Side-chain changes in a nanobody against a tail assembly chaperone

The target is a tail assembly chaperone from Lactobacillaceae.

Target sequence: MLKLDLRNKDGKVEHFQETFVPALKLIEGLKLTPENFPDLDESDWMEKNAEFMASCFEDKSVTKQRILDGVAAWDFNKVFNTFNQQLFGIDPKKVAASESAEKKH

Starting nanobody sequence: QVQLVESGGGLVQAGGSLRLSCVVSGSISSVNVMGWYRQAPGKQRELVAAITSGGVTYYVDSVKGRFTISKDNAKKTVYLQMNSLKPEDTADYFCNLRKFGSRRDQVWGQGTQVTVSS

Predicted complex (target, then binder):
């Protein structure tokens, strides 16, 4: 399941979700590499990642621009990383436990 | 900290087989995605196959039924079994590791050349 929370112009948080995302989208996401797009800077990557996230939703109101407007600047990398974990079917609780175990070693 | 070392590339005739290995050195997350990518001269690096730490596999259409990705957690090794090789499979093959599926926490190997002669 994909989840995305976006702040609208009125400051209200709207909740979007997808219960089915084709495995093709995971493949497309894996092809988004710096090696394939060597001329992109960090701001270009933010736009490309937002475009990819939007492409995973059947809800056409979830657009690249809606994501760029609705996610706080300091949260964007966290939002994108959480989105990728969801896309791979990764449990956030397992990620937190694995991060704690890595810090111990 | 994490290093990936590919091996198993070489020259093989069309219809032949090769097995690529990717050994992970260093400490890795138990939650990850590993993949094989390839790059032919003048082309972009393309995904070939991926495997999650949970054992779920993904393949691009051009290799489905011919290539098999697998892993051995005890050896920290990911394999690509390549069967029914075609000249179009000629490329440098690269191993990739994405910690927690994150684009920012990824590591590449140096690559291993596969050449398929007709």
């Amino acid at each position: 399941m994909l989840k995305l929370d976006l702040r609208n112009k009125d400051g209200k948080v709207e909740h979007f979700q997808e219960t089915f995302v084709p495995a093709l989208k995971l493949i497309e996401g894996l092809k988004l590499t710096p090696e394939n797009f060597p001329d992109l800077d960090e701001s270009d990557w933010m736009e490309k990642n937002a475009e990819f996230m939007a492409s995973c939703f059947e809800d056409k109101s979830v657009t690249k621009q809606r994501i760029l407007d609705g996610v706080a600047a300091w949260d964007f990398n966290k939002v994108f990383n959480t989105f990728n974990q969801q896309l791979f079917g990764i449990d956030p609780k397992k990620v937190a436990a694995s991060e704690s175990a890595e810090k111990k070693h | 900290q994490v290093q990936l070392v590919e091996s198993g590339g070489g020259l093989v005739q069309a219809g032949g087989s090769l097995r690529l290995s990717c050994v992970v050195s260093g400490s890795i997350s138990s939650v990850n995605v590993m993949g094989w990518y390839r790059q032919a001269p003048g082309k972009q690096r393309e995904l070939v196959a991926a495997i999650t730490s949970g054992g779920v596999t993904y393949y691009v259409d051009s290799v489905k039924g011919r290539f098999t990705i697998s892993k051995d957690n005890a050896k920290k090794t990911v394999y690509l079994q390549m069967n029914s090789l075609k000249p179009e499979d000629t490329a440098d093959y690269f191993c990739n590791l994405r910690k927690f599926g994150s684009r920012r926490d990824q590591v590449w190997g140096q690559g291993t050349q596969v050449t398929v002669s007709s």

Every structure and outcome described here is computed rather than measured.

The first variant is Y59E/S102N. In the starting nanobody, Y59 in CDR2 grazes target I27, and S102 in CDR3 forms a hydrogen bond with target N81. The predicted effect on binding is about neutral, so the starting design remains the current lead. E59 finds no steady partner, and N102 only brushes target N81. The pose shifts, with binder V33 and A50 settling against target L30 while binder Y37 loses its hydrogen bond to that residue's backbone. Such gains and losses may roughly cancel.

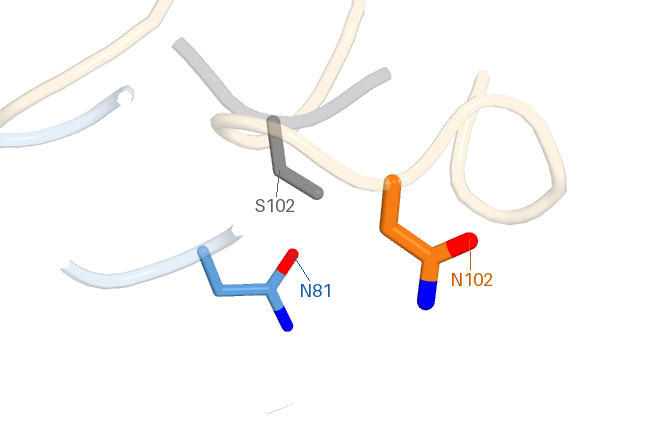
S102N beside target N81, with the old side chain in gray, the new one in orange and the target in blue. Here and below, any dashes link polar atoms that lie close in one sampled model; only those that persist from model to model count as bonds in the text.

Y59H/R104T puts histidine at the light contact with target I27 and replaces R104, a CDR3 arginine that forms a salt bridge with target E42. The modelled hold on the target loosens greatly relative to the current lead. The variant has no reliable pose, so its contacts cannot be read. Threonine is short and uncharged, which makes the missing salt bridge a plausible cause, although the histidine may contribute.

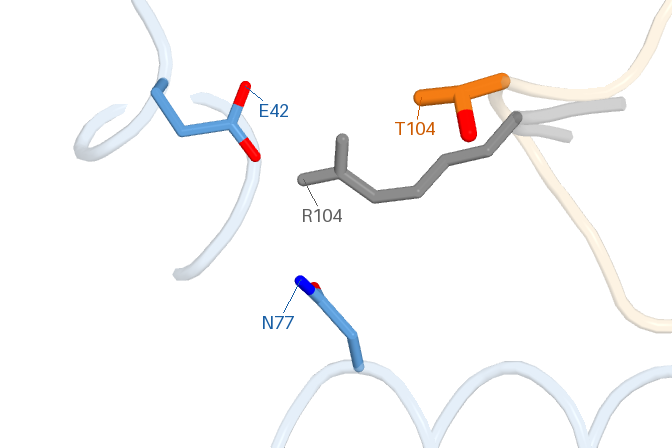
R104T laid onto the earlier pose, near target E42 and N77.

Y59H/F100W pairs the same histidine with a change at F100, whose ring extends from CDR3 to lie against target V95, S98 and E99. Binding is predicted to be poorer than for the current lead, and the nanobody cannot be placed with confidence. The larger indole may fit badly here, but Y59H occurs in both weakened variants and could also be responsible.

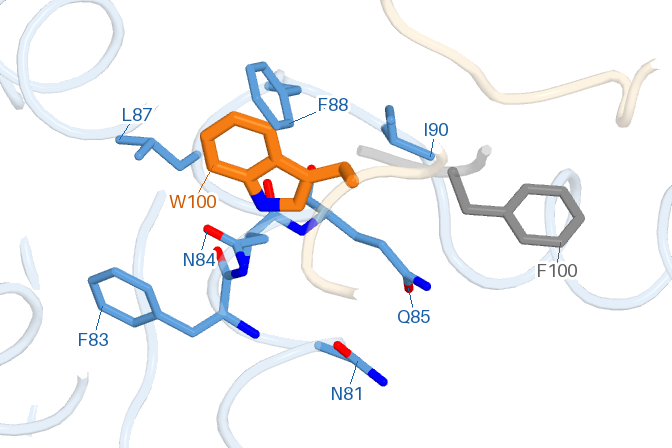
F100W laid onto the earlier pose, among target residues including N81, N84, Q85 and F88.

In S30T/R98L, the original CDR1 serine hydrogen-bonds to target S98, while the CDR3 arginine rests on target L30 and bonds to its backbone. Computed affinity falls below that of the current lead, with no dependable pose. Threonine keeps a hydroxyl, whereas the leucine side chain cannot donate a hydrogen bond, so R98L is the likelier cause.

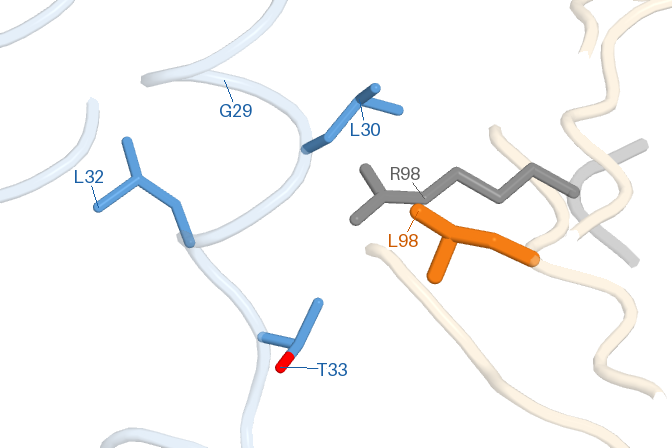
R98L with target G29, L30, L32 and T33.

V31Y/G101V enlarges two residues. V31 in CDR1 sits against target I90, K94 and V95, and G101 in CDR3 lightly touches target N84 and F88. This variant is expected to bind more loosely than the current lead. Its placement is uncertain, but tyrosine may be too large for the space valine occupies, and replacing glycine may restrict the turn of CDR3.

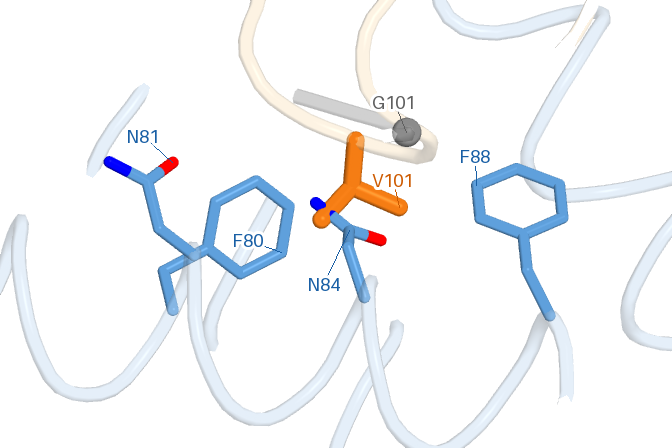
G101V laid onto the earlier pose, near target F80, N81, N84 and F88.

R98L/R103N replaces two CDR3 arginines, the first bonded to the backbone of target L30 and the second lying against target W45. The predicted effect is unfavorable, and the current lead stays. No trustworthy pose emerges. R98L has now fared poorly with two different partners, which strengthens the case for arginine at 98 without isolating it.

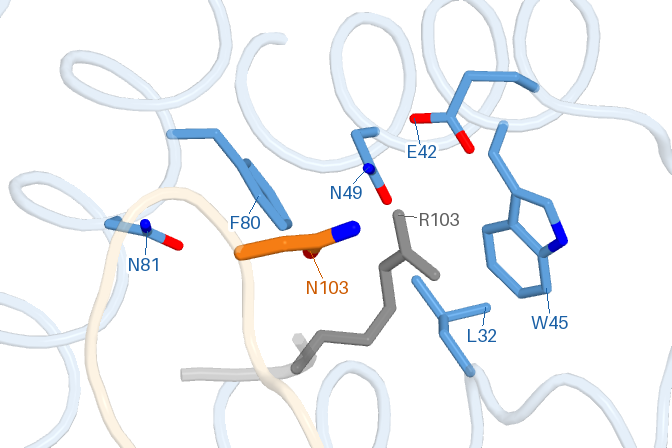
R103N laid onto the earlier pose, among target residues including L32, E42, W45 and N49.

Y58I/Q106E changes a CDR2 tyrosine that contacts target A23 and L26, and a CDR3 glutamine that skims target P34. The modelled hold tightens, and this variant becomes the current lead. I58 meets target L26, L30 and F88, a hydrophobic group that probably suits a branched aliphatic side chain, and E106 hydrogen-bonds to target T33. Binder R98 adds bonds to the backbone of target G29 and L32, and framework R45 gains a salt bridge with target E35. Together these appear to outweigh the loss of some binder F100 packing and of the bridge from binder K99 to target E102.

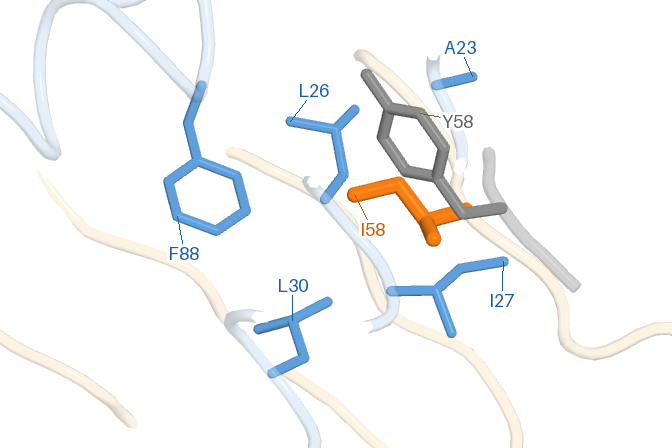
Y58I with target A23, L26, I27, L30 and F88.

N32G/S53R alters N32 in CDR1 and S53 in CDR2, both in faint contact with target I90. Binding is predicted to be much poorer than for the current lead, and the pose is unresolved. Such slight contacts do not explain so large a loss. Glycine might make CDR1 too flexible, or arginine might crowd a hydrophobic spot.

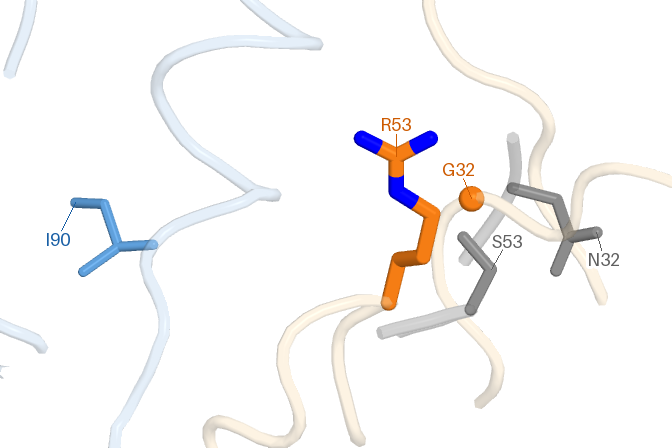
S53R and N32G beside target I90.

N32D/G54E introduces two acidic residues, one at the same faint contact with target I90 and one at a CDR2 glycine with no steady partner. Computed affinity improves, and both changes join the current lead. D32 now rests against target I90, and E54 forms a salt bridge with target K94. Binder S29 picks up a hydrogen bond to target S98, while binder V31 loses contact with target I90 and V95. The new charge pair is an attractive explanation, though its share cannot be separated from that of D32.

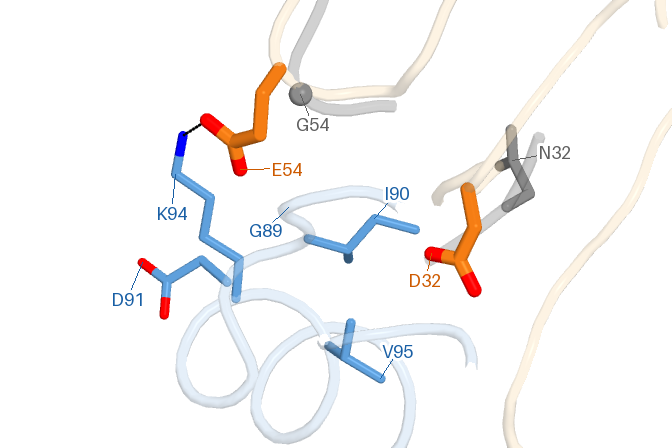
N32D and G54E with target G89, I90, D91, K94 and V95.

I28P/S29F changes neighbors in CDR1. I28 has no lasting target contact, and S29 hydrogen-bonds to target S98. The variant is expected to bind more tightly than the current lead and takes its place. Neither new side chain steadily touches the target. Instead the pose shifts, bringing binder V31 against target I90, K94 and S98, while binder S30 loses its bond to target S98 and binder D32 its packing with target I90. The benefit is probably indirect, perhaps through a reshaped or stiffer loop.

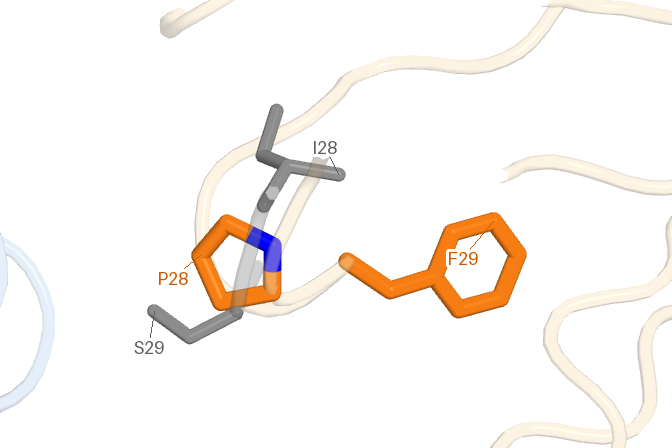
S29F and I28P, with the old binder laid onto the new pose and no target residue near enough to draw.

G101M/E106Q replaces the glycine that brushes target N84 and F88, and restores glutamine where E106 bonds to target T33. The predicted effect is strongly unfavorable, so the current lead is kept. M101 lies against target V95, S98 and E99, while binder F100 moves from target Q85 and V95 to pack with target N84 and F88. Q106 only grazes target L32, T33 and P34. The new packing apparently fails to make up for the rearranged loop, the lost hydrogen bond, or both.

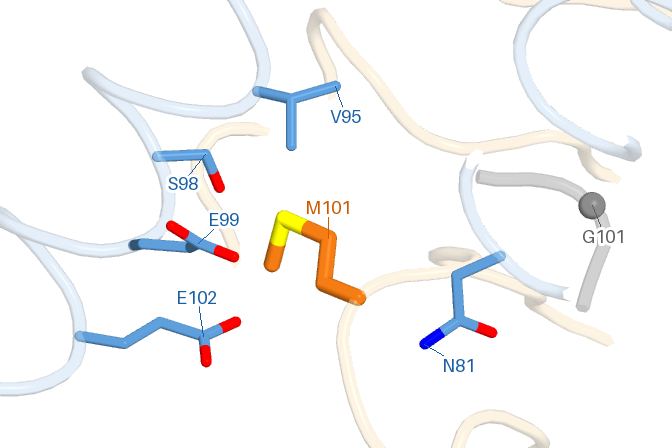
G101M near target N81, V95, S98, E99 and E102, with the old binder laid onto the new pose.

T52R/E54T lies in CDR2, where T52 just reaches target F88 and E54 pairs with target K94 while sitting near the like-charged target D91. The modelled hold is far looser than that of the current lead, and no clear pose is found. Losing the salt bridge while adding a bulky positive residue nearby probably costs more than relief from that repulsion gains.

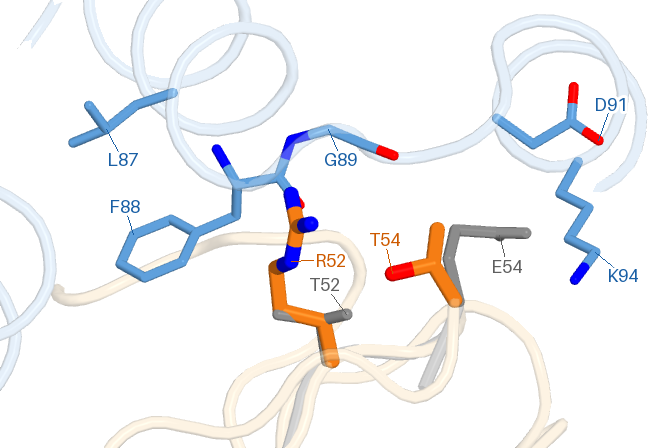
E54T and T52R laid onto the earlier pose, near target L87, F88, G89, D91 and K94.

In V31S/A50H, the valine being replaced contacts target I90, K94, V95 and S98, and the CDR2 alanine lightly touches target L30. Binding is predicted to be much poorer than for the current lead, with no reliable placement. Serine would give up nonpolar surface at 31, and histidine may not fit where a methyl group sits at 50.

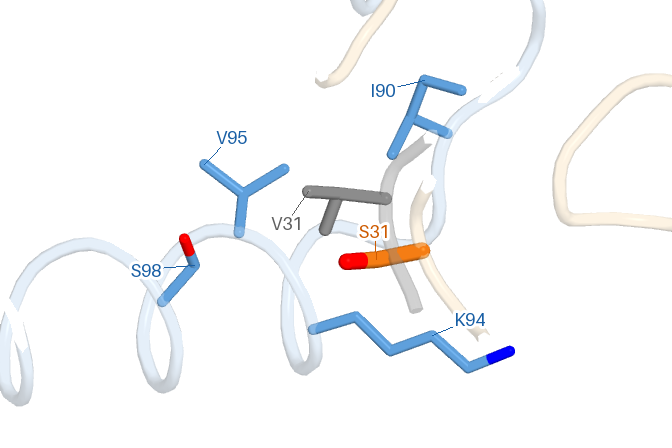
V31S laid onto the earlier pose, with target I90, K94, V95 and S98.

V33Y/D105Y puts tyrosines at V33 in CDR1, which leans on target F88, and at D105 in CDR3, which skims target N81. Computed affinity drops far below that of the current lead. The pose is uncertain, but a large ring at 33 may crowd the target's hydrophobic surface, and an effect of Y105 on CDR3 cannot be excluded.

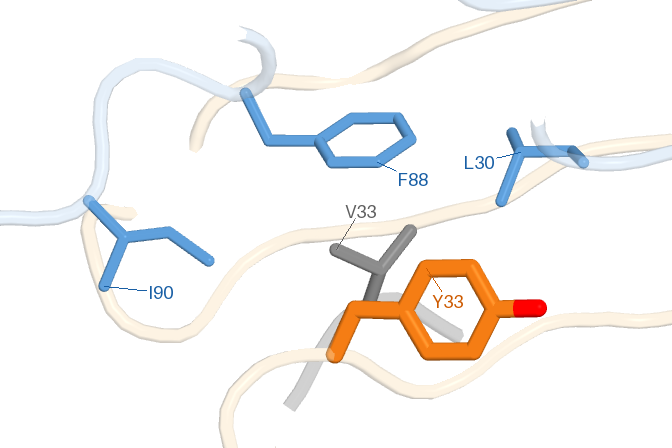
V33Y with target L30, F88 and I90.

V31I/R103G adds a carbon to the valine facing target I90, K94, V95 and S98. It also removes an arginine that lies against target P34 and W45 and hydrogen-bonds to target N49. This variant is expected to bind more tightly, and it becomes the current lead. I31 keeps the same partners, while G103 only brushes target L32 and P34. Isoleucine may fill its site more fully, consistent with the poor results of variants carrying serine or tyrosine there. Glycine might also ease the loop, although the contacts show no gain from it.

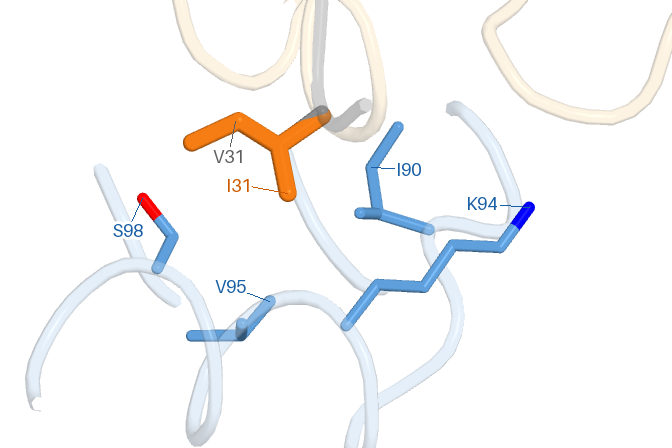
V31I with target I90, K94, V95 and S98.

V33I/I58K enlarges the valine beside target F88 and replaces I58, which now contacts target L26, I27 and L30. The modelled hold loosens greatly, and the current lead is retained. I33 reaches target L30, F88 and I90, but K58 keeps only target L26, and binder R104 loses its packing with target F80. A charge on this hydrophobic patch is a likely cause, though crowding at 33 is also possible, as with tyrosine.

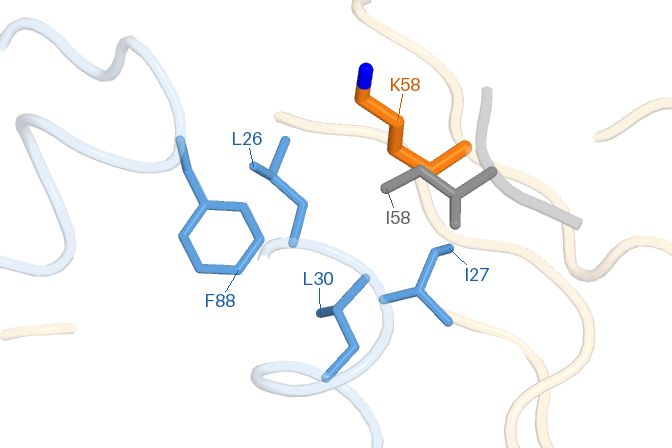
I58K with target L26, I27, L30 and F88.

The best design overall carries I28P/S29F/V31I/N32D/G54E/Y58I/R103G/Q106E. It is predicted to bind far better than the starting nanobody, and its interface is modelled with confidence.

Final sequence: QVQLVESGGGLVQAGGSLRLSCVVSGSPFSIDVMGWYRQAPGKQRELVAAITSEGVTIYVDSVKGRFTISKDNAKKTVYLQMNSLKPEDTADYFCNLRKFGSGRDEVWGQGTQVTVSS

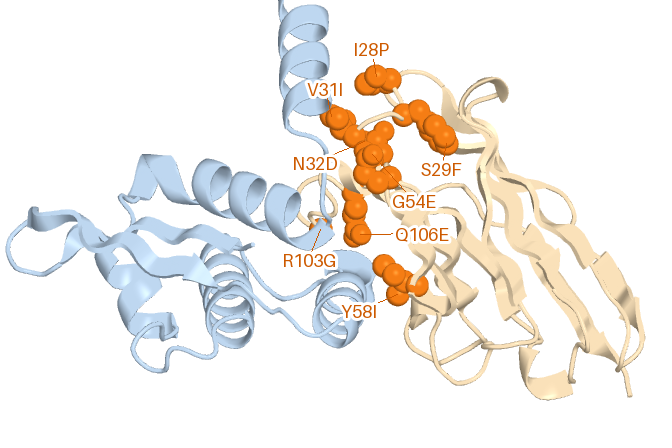
The final complex, with the target in pale blue, the binder in pale orange and side chains that differ from the start as orange spheres.

The predictions favor a binder that covers this target's hydrophobic surfaces with medium-sized aliphatic side chains. Binder I58 and L47 share the patch at target L26, I27 and L30, binder V33 meets target F88, and binder I31 fits against target I90, K94, V95 and S98. Binder F100 adds an aromatic ring against target N81, Q85 and V95. The binder pair P28 and F29 is also favored, apparently without direct contact.

Around this packing, the favored design supplies matched polar groups. Binder R98 bonds to the backbone of target G29, L30 and L32, with binder Y37 also reaching the L30 backbone. Acidic binder residues E54 and E106 engage target K94 and T33, respectively, and basic binder residues R45, K99 and R104 pair with target E35, E102 and E42. Framework Q44 and R45 also hold target N36.

Because the changes come in pairs, rules for single positions remain inferences. With that limit, the predictions favor keeping the binder's arginines at 98 and 104, its glutamates at 54 and 106, and its glycine at 101, while the arginine at 103 is dispensable. They argue against lysine at 58, serine or tyrosine at 31, histidine at 59, and added bulk at 33, 50, 52 or 53.